# An antibody Fv against a HEPN domain-containing protein

Target, a HEPN domain-containing protein: MNFDSLALSYILQAEERLNLAKIENERKKYNIVVRLCQEAVELSLKACLRLVNIEPPKFHDVGPILKNNAEKFPQWFREKIDIFASYSRSLRKERELSMYGDEETNTPPELLYSSYDAQQSIKIAEEVLEYTKKLYEEKKIQ

Starting Fv: VH: QVQLVQSGAEVKKPGASVKVSCKASGYTFTSYYIHWVRQAPGQGLEWMGYINPENGAVKYNEKFKGKATMTSDTSASTAYMELSSLRSDDTAVYYCARPSSTSQGSFAYWGQGTTVTVSS VL: DIVMTQSPSTLSASVGDRVTITCKASQSIINFLAWYQQKPGKAPKLLISDATTLQSGVPSRFSGSGSGTEFTLTISSLQPDDFATYFCQQQFLRSYTFGQGTKLEIK

Folding the sequences together gives this model.
Amino acid sequence: MNFDSLALSYILQAEERLNLAKIENERKKYNIVVRLCQEAVELSLKACLRLVNIEPPKFHDVGPILKNNAEKFPQWFREKIDIFASYSRSLRKERELSMYGDEETNTPPELLYSSYDAQQSIKIAEEVLEYTKKLYEEKKIQ
Amino acid sequence: QVQLVQSGAEVKKPGASVKVSCKASGYTFTSYYIHWVRQAPGQGLEWMGYINPENGAVKYNEKFKGKATMTSDTSASTAYMELSSLRSDDTAVYYCARPSSTSQGSFAYWGQGTTVTVSS
Amino acid sequence: DIVMTQSPSTLSASVGDRVTITCKASQSIINFLAWYQQKPGKAPKLLISDATTLQSGVPSRFSGSGSGTEFTLTISSLQPDDFATYFCQQQFLRSYTFGQGTKLEIK
């Protein structure tokens, strides 16, 4: 079977996380926005790997795997791989802080993030998901 | 009119500490972070950290952890930065800054700077 | 850790010249970049936020462009008041880094 049902599932889950992130942004729950956007990016990029027949590892940042396998992607996607890897690495750094807070300053995660941080995270997740969906549609036709 | 007014210049000996103040006016003090930026003589700008005056949350640049302590007093609309165990390479101008209302990563308002000179 | 590299370090120009200062980020920062002007003995002044947005009261001869990793500040017709040091600054995901600065001098 050429259709990868896990790739589609990851895309749908990423889309759900992004939708929930936008709702939580309206509620000013900015640490939750950042966390959901990290998950949306992780799921999206793992879906991209599955769409080119690579089983994604369980790591939260698969950016290096994308870079090492760039030749398996169409040119329009390949041009974005370094950028998407950079986004994934940056959000990976925020994953623990957005959930647990800053242990060095004893600061809860609710107090670490502004609306500006949330806005940035949503923009990142939107772009990654947009390209992931485009790759899915191209591979589905093939 | 948004203003940030800093305390005056300080001359200190090595091993001493200094507490720089930044008094805010013309806006709701708790609505914006206060950032601290240093500039050593003849050097560029270096971000040191920020404080959220609403709740006291801080983030330090790793370089300044243990050196700088950022606090605020909401009743006085004043942010503070204390530098401990001063060394000669702590000689610099120290600025407080507040973000733009429309781009909160960009520093639209700056204090006049506080020169701290550490000499033996 | 996002490194911001400005070029050139020093630029000599005459009144009326068009000048361009560049800033490179070590990774994509989308458009989360500001430009500042600083004169000797004074605090920096914000010129441009979000890579391209001109701040209120800043002359229209200043403009910013770029996204991702490469950004430029352009002064279309240099005035005497524009001789200063210019800094870029990134503000991506709670990270704050300045470029090393570009000194714009009269020729």

The site is mostly helical, with one stretch running from target I83 to L97 and another from L111 to I124, and a loop carrying E104 between them. The light chain lies across both stretches, while the heavy chain meets target E104, L111 and Y116.

Binder residues are marked heavy or light, and numbering is sequential along each chain. All structures and binding outcomes here are computer predictions, not measurements.

## The light-chain loops, CDR-H1 and CDR-H2

Light F92, in CDR-L3, rests against target I124. Is the F92→S variant an improvement over the starting design?

No, it is a large predicted step backward. No reliable bound arrangement emerges, so the serine's contacts are unknown. A small polar side chain probably cannot cover the hydrophobic isoleucine as the ring does.

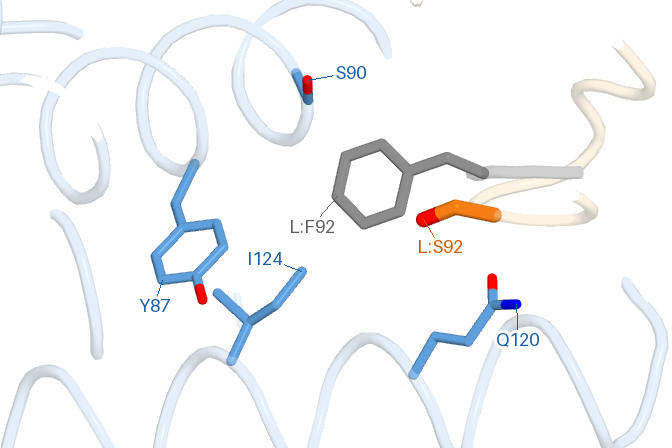
Light F92→S is shown with the old side chain in gray, the new one in orange, and target Y87, S90, Q120 and I124 in blue. The close-ups each come from a single predicted structure, whose polar contacts are dashed; the text counts only contacts that most of the models share.

Heavy N55, in CDR-H2, lies against target L111. Say we introduce N55→H: gain, loss, or no real change in binding?

A predicted gain, and the mutation is carried forward. Histidine meets the same leucine, while light I30 loses contact with target I124. The flat ring may cover the leucine better than a small amide, though no new contact accounts for the gain.

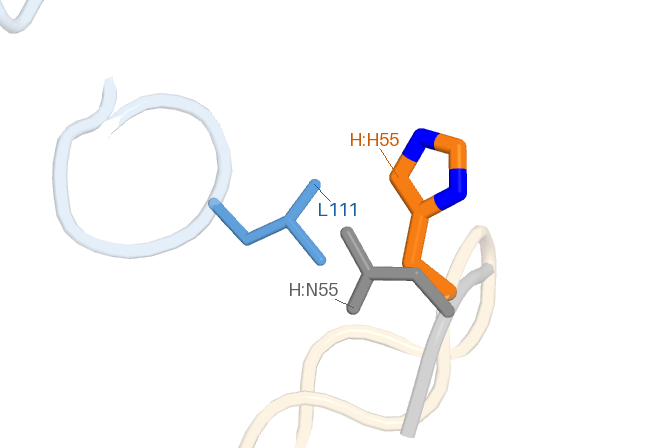
Heavy N55→H is shown beside target L111.

Light N31, in CDR-L1, only grazes target K123. Is the N31→H variant likely to gain or lose affinity against the best design so far?

It is predicted to lose affinity. Histidine presses more closely on the lysine, and light L93 picks up contact with target S90. These added contacts do not explain the loss.

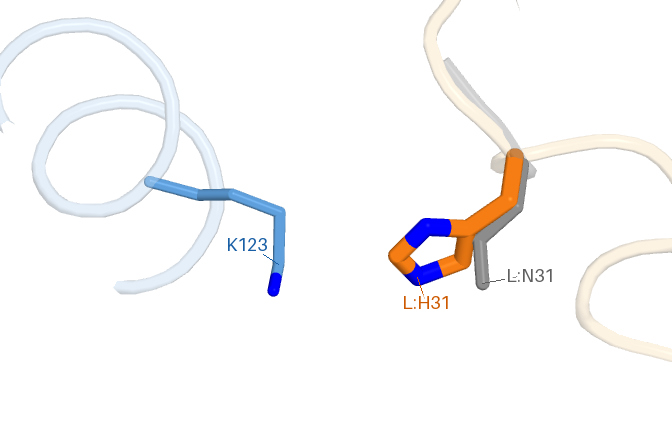
Light N31→H is shown beside target K123.

Light F32, also in CDR-L1, sits against target Y116 and Q120. Does F32→L make the binder stickier?

No, it is modelled as far less sticky, and the complex cannot be placed with confidence. Leucine is still hydrophobic, so the position probably depends on shape too: a short branched chain may not span the surface that a flat ring covers.

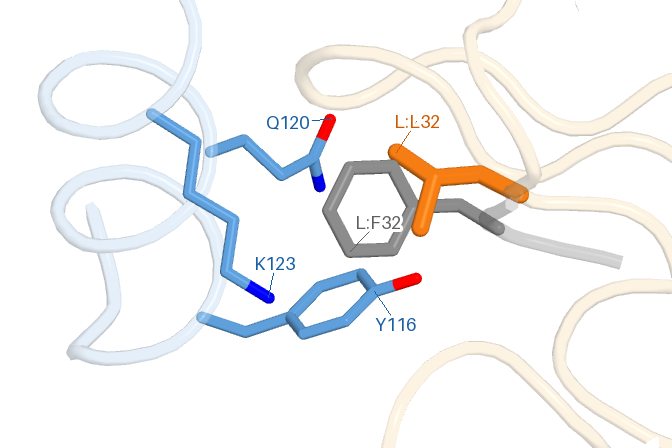
Light F32→L is shown with target Y116, Q120 and K123.

Heavy Y33, in CDR-H1, just brushes target Y113 and S114. Does the Y33→N variant improve on the best design so far?

No, the prediction is a step backward. Asparagine makes no consistent contact with the target, although light L93 gains one with target S90. The shorter side chain probably cannot bridge the gap to this target loop.

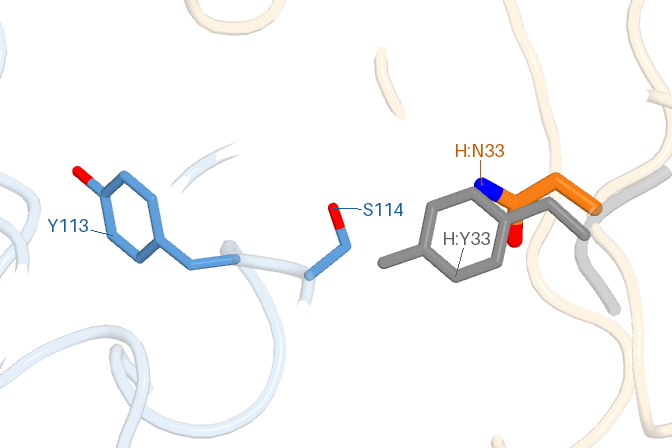
Heavy Y33→N is shown with target Y113 and S114.

## CDR-H3 and the edges of the site

Heavy Q104, in CDR-H3, hydrogen-bonds to target S115 and leans on Y116. Suppose we make Q104→S: does binding rise, fall or hold?

It is predicted to rise, and the mutation joins heavy N55→H in the best design so far. Serine gives up the hydrogen bond and only skims target Y116, so contacts alone do not explain the gain. A small residue may let the loop settle with less crowding.

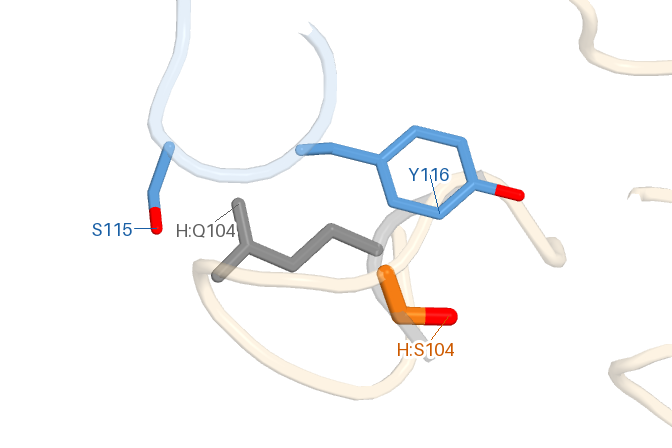
Heavy Q104→S is shown with target S115 and Y116.

Light I30, in CDR-L1, nestles among target Y87, K123 and I124. Should we expect the I30→W variant to gain or lose affinity?

It is expected to lose affinity. Tryptophan keeps the same partners, but its neighbours shift. Light S28 trades its hydrogen bond to target Y87 for a backbone one to S86. Light Q27 and F32 lose their packing against target S86 and Y116 respectively, while light F92 reaches target S90. The bulky ring probably pushes the loop out of its better fit.

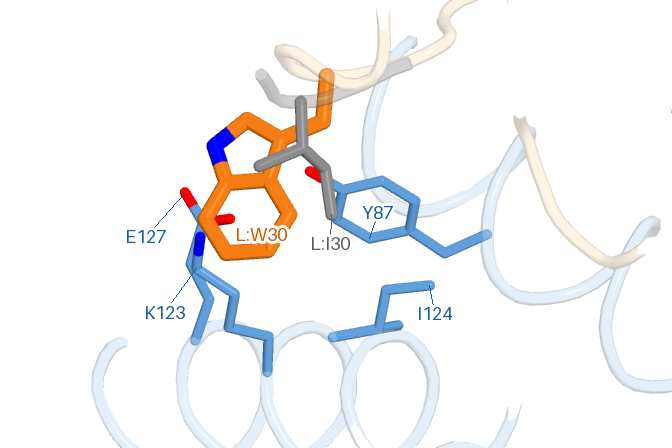
Light I30→W is shown with target Y87, K123, I124 and E127.

Heavy V58, in CDR-H2, makes only glancing contact with target T105. Is the binder stickier with V58→T?

No, it is computed to be about equally sticky, and valine stays. Threonine has no stable target contact. Exchanging similarly shaped side chains probably matters little this far out on the rim.

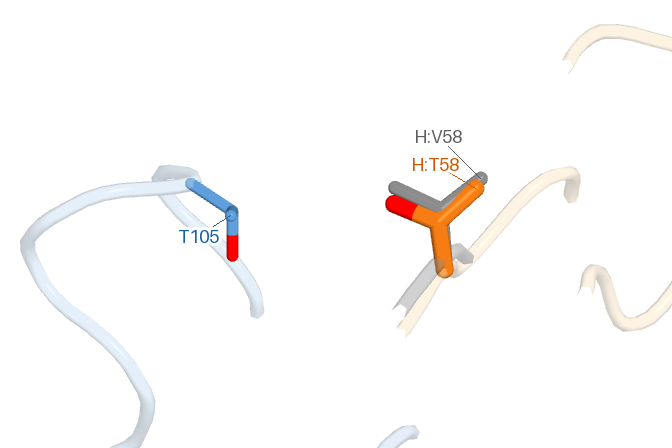
Heavy V58→T is shown beside target T105.

Heavy S103, in CDR-H3, is just within reach of target S115, Y116 and Q119. Is the S103→N variant an improvement over the best design so far?

Yes, a predicted improvement, and the mutation is kept. Asparagine hydrogen-bonds to target S115 and Q119 and to the backbone of Y116. Its amide reaches farther than a serine hydroxyl and offers both donor and acceptor groups, which likely suits this polar patch.

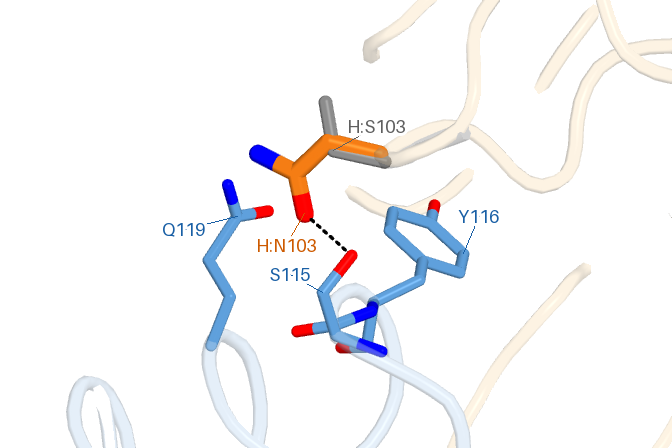
Heavy S103→N is shown with target S115, Y116 and Q119.

## CDR-L3 across the helices

Light L93 tucks against target S90, L91 and I124, and its backbone hydrogen-bonds to target Q120. Say we substitute L93→H: gain, loss, or no real change?

A large predicted loss. Histidine retains the backbone bond and the contact with target L91, but lets go of S90 and I124. Light S28 also parts from target Y87. Light Q27 switches from packing to hydrogen bonding at target S86, and heavy N103 moves against target Q119. A rigid polar ring seems a poor match for this largely hydrophobic patch.

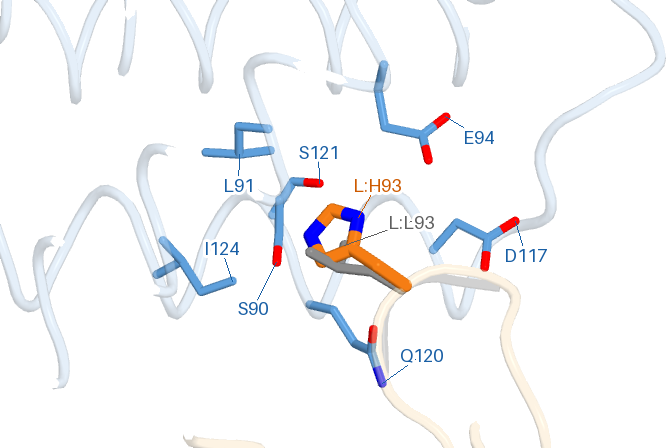
Light L93→H is shown with nearby target residues, including S90, L91, Q120 and I124.

Light R94 forms a salt bridge with target E94, hydrogen-bonds to the backbone of target L112, and lies along Y113 and D117. Is the R94→M variant likely to gain or lose affinity?

It is predicted to lose a great deal. Methionine touches target E94, Y113 and D117 but makes neither polar bond. Light S28 and I30 lose contact with target Y87 and K123 respectively, and new contacts from heavy Y50, A57 and Y60 do not compensate. This acidic spot probably needs arginine's charge and hydrogen-bond donors as well as its length.

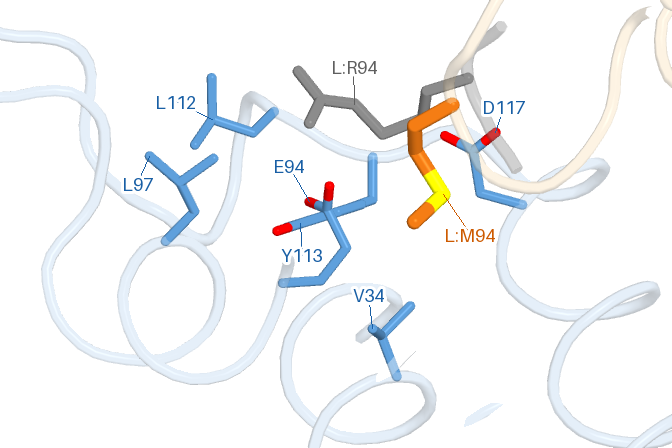
Light R94→M is shown with nearby target residues, including E94, L112, Y113 and D117.

## Along the target from S114 to K123

Heavy S104, in CDR-H3, now lightly touches target Y116. Does S104→E make the binder stickier?

No, it is predicted to be much less sticky. Glutamate hydrogen-bonds to target S114, and both it and heavy N103 press on target Y116. Glutamine also ranks below serine here, which suggests that length is a burden. A negative charge near target D117 may add to the cost.

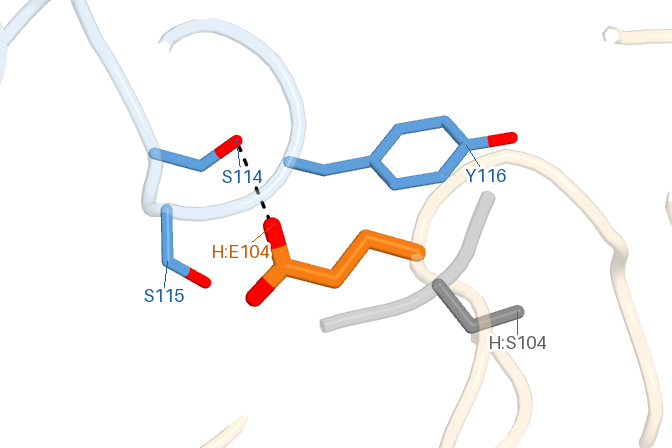
Heavy S104→E is shown with target S114, S115 and Y116.

Light N31 hydrogen-bonds to target K123 in the best design so far. Is the N31→E variant an improvement?

No, its predicted binding is on par, so asparagine remains. Glutamate turns the hydrogen bond into a salt bridge. The added attraction may be offset by the cost of drawing charged groups away from water.

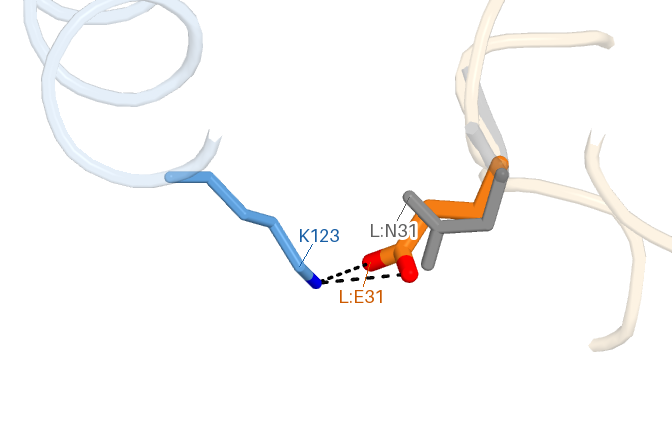
Light N31→E is shown beside target K123.

Heavy G105, in CDR-H3, scarcely meets target Y116. If we make G105→W, does binding rise, fall or hold?

It falls sharply in the prediction. Tryptophan lies against target Y116, but light S28 loses its hold on target Y87, and light Q27 trades packing for a hydrogen bond at target S86. The ring may act as a wedge that shifts the Fv, or the loop may need glycine's flexibility.

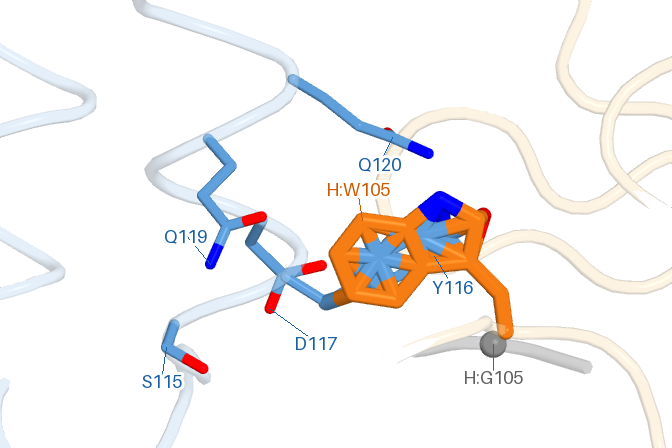
Heavy G105→W is shown with target S115, Y116, D117, Q119 and Q120.

Heavy Y33 now rests on target S114. Would the Y33→K variant gain or lose affinity?

It is expected to lose affinity. Lysine only brushes that serine. Since asparagine also falls short here, the broad ring probably supplies a surface that neither a short amide nor a long flexible chain replaces.

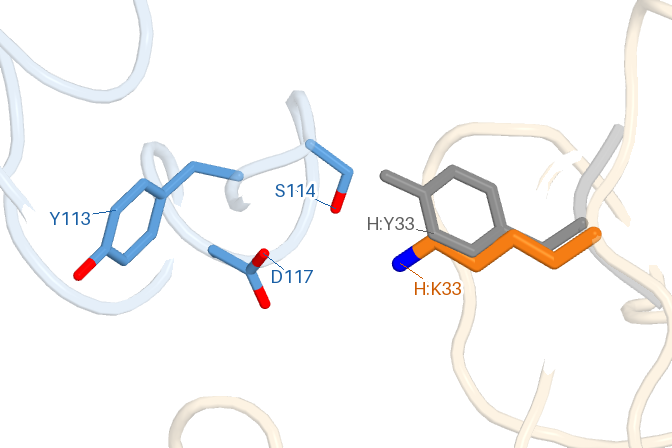
Heavy Y33→K is shown with target Y113, S114 and D117.

Light F32 still lies against target Y116 and Q120. Does F32→M give a stickier binder?

No, it is modelled as less sticky. Methionine keeps both partners, but light I30 and N31 lose their contacts with target K123. Its flexible chain may mimic the ring better than leucine does, yet still give the neighbouring residues less support than phenylalanine.

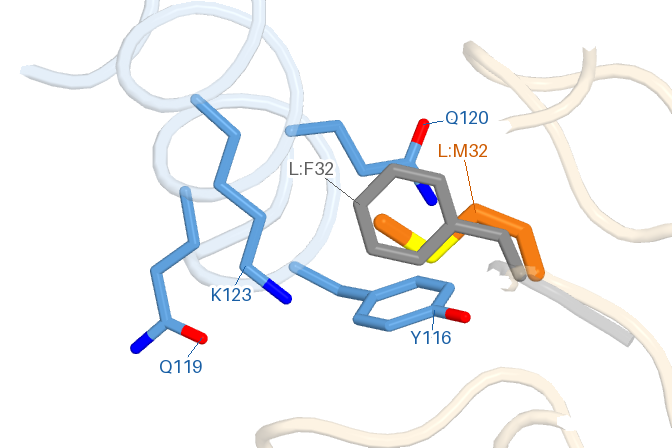
Light F32→M is shown with target Y116, Q119, Q120 and K123.

## The whole interface

The best design overall carries heavy N55→H/S103→N/Q104→S. Its predicted binding is far better than that of the start, and its interface is modelled with confidence.

Final Fv: VH: QVQLVQSGAEVKKPGASVKVSCKASGYTFTSYYIHWVRQAPGQGLEWMGYINPEHGAVKYNEKFKGKATMTSDTSASTAYMELSSLRSDDTAVYYCARPSSTNSGSFAYWGQGTTVTVSS VL: DIVMTQSPSTLSASVGDRVTITCKASQSIINFLAWYQQKPGKAPKLLISDATTLQSGVPSRFSGSGSGTEFTLTISSLQPDDFATYFCQQQFLRSYTFGQGTKLEIK

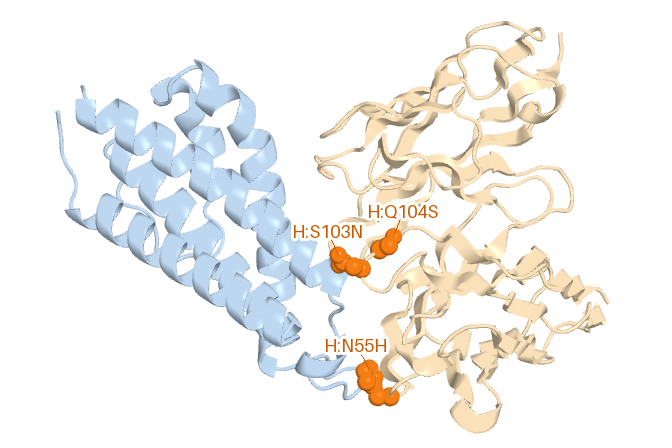
The final complex is shown with the target in pale blue, the binder in pale orange, and the side chains of heavy N55→H/S103→N/Q104→S as orange spheres.

The predictions favor an interface anchored by the light chain. That means aromatic rings at light 32, against target Y116 and Q120, and at light 92, against target Y87 and I124. Light 93 does better with leucine on the patch around target L91, and light 94 with an arginine that reaches target E94 and the L112 backbone.

In the heavy chain, they favor tyrosine at 33 beside target S114, histidine at 55 over target L111, and asparagine at 103 to hydrogen-bond with target S115, Y116 and Q119. Heavy 104 and 105 do best when small, while heavy 58 tolerates threonine and light 31 tolerates glutamate.

They disfavor tryptophan at light 30 or heavy 105, histidine at light 31 or 93, and long side chains at heavy 104, especially glutamate. Several of these add local contacts yet lower predicted binding, so a new contact has to be weighed against what it may crowd or displace.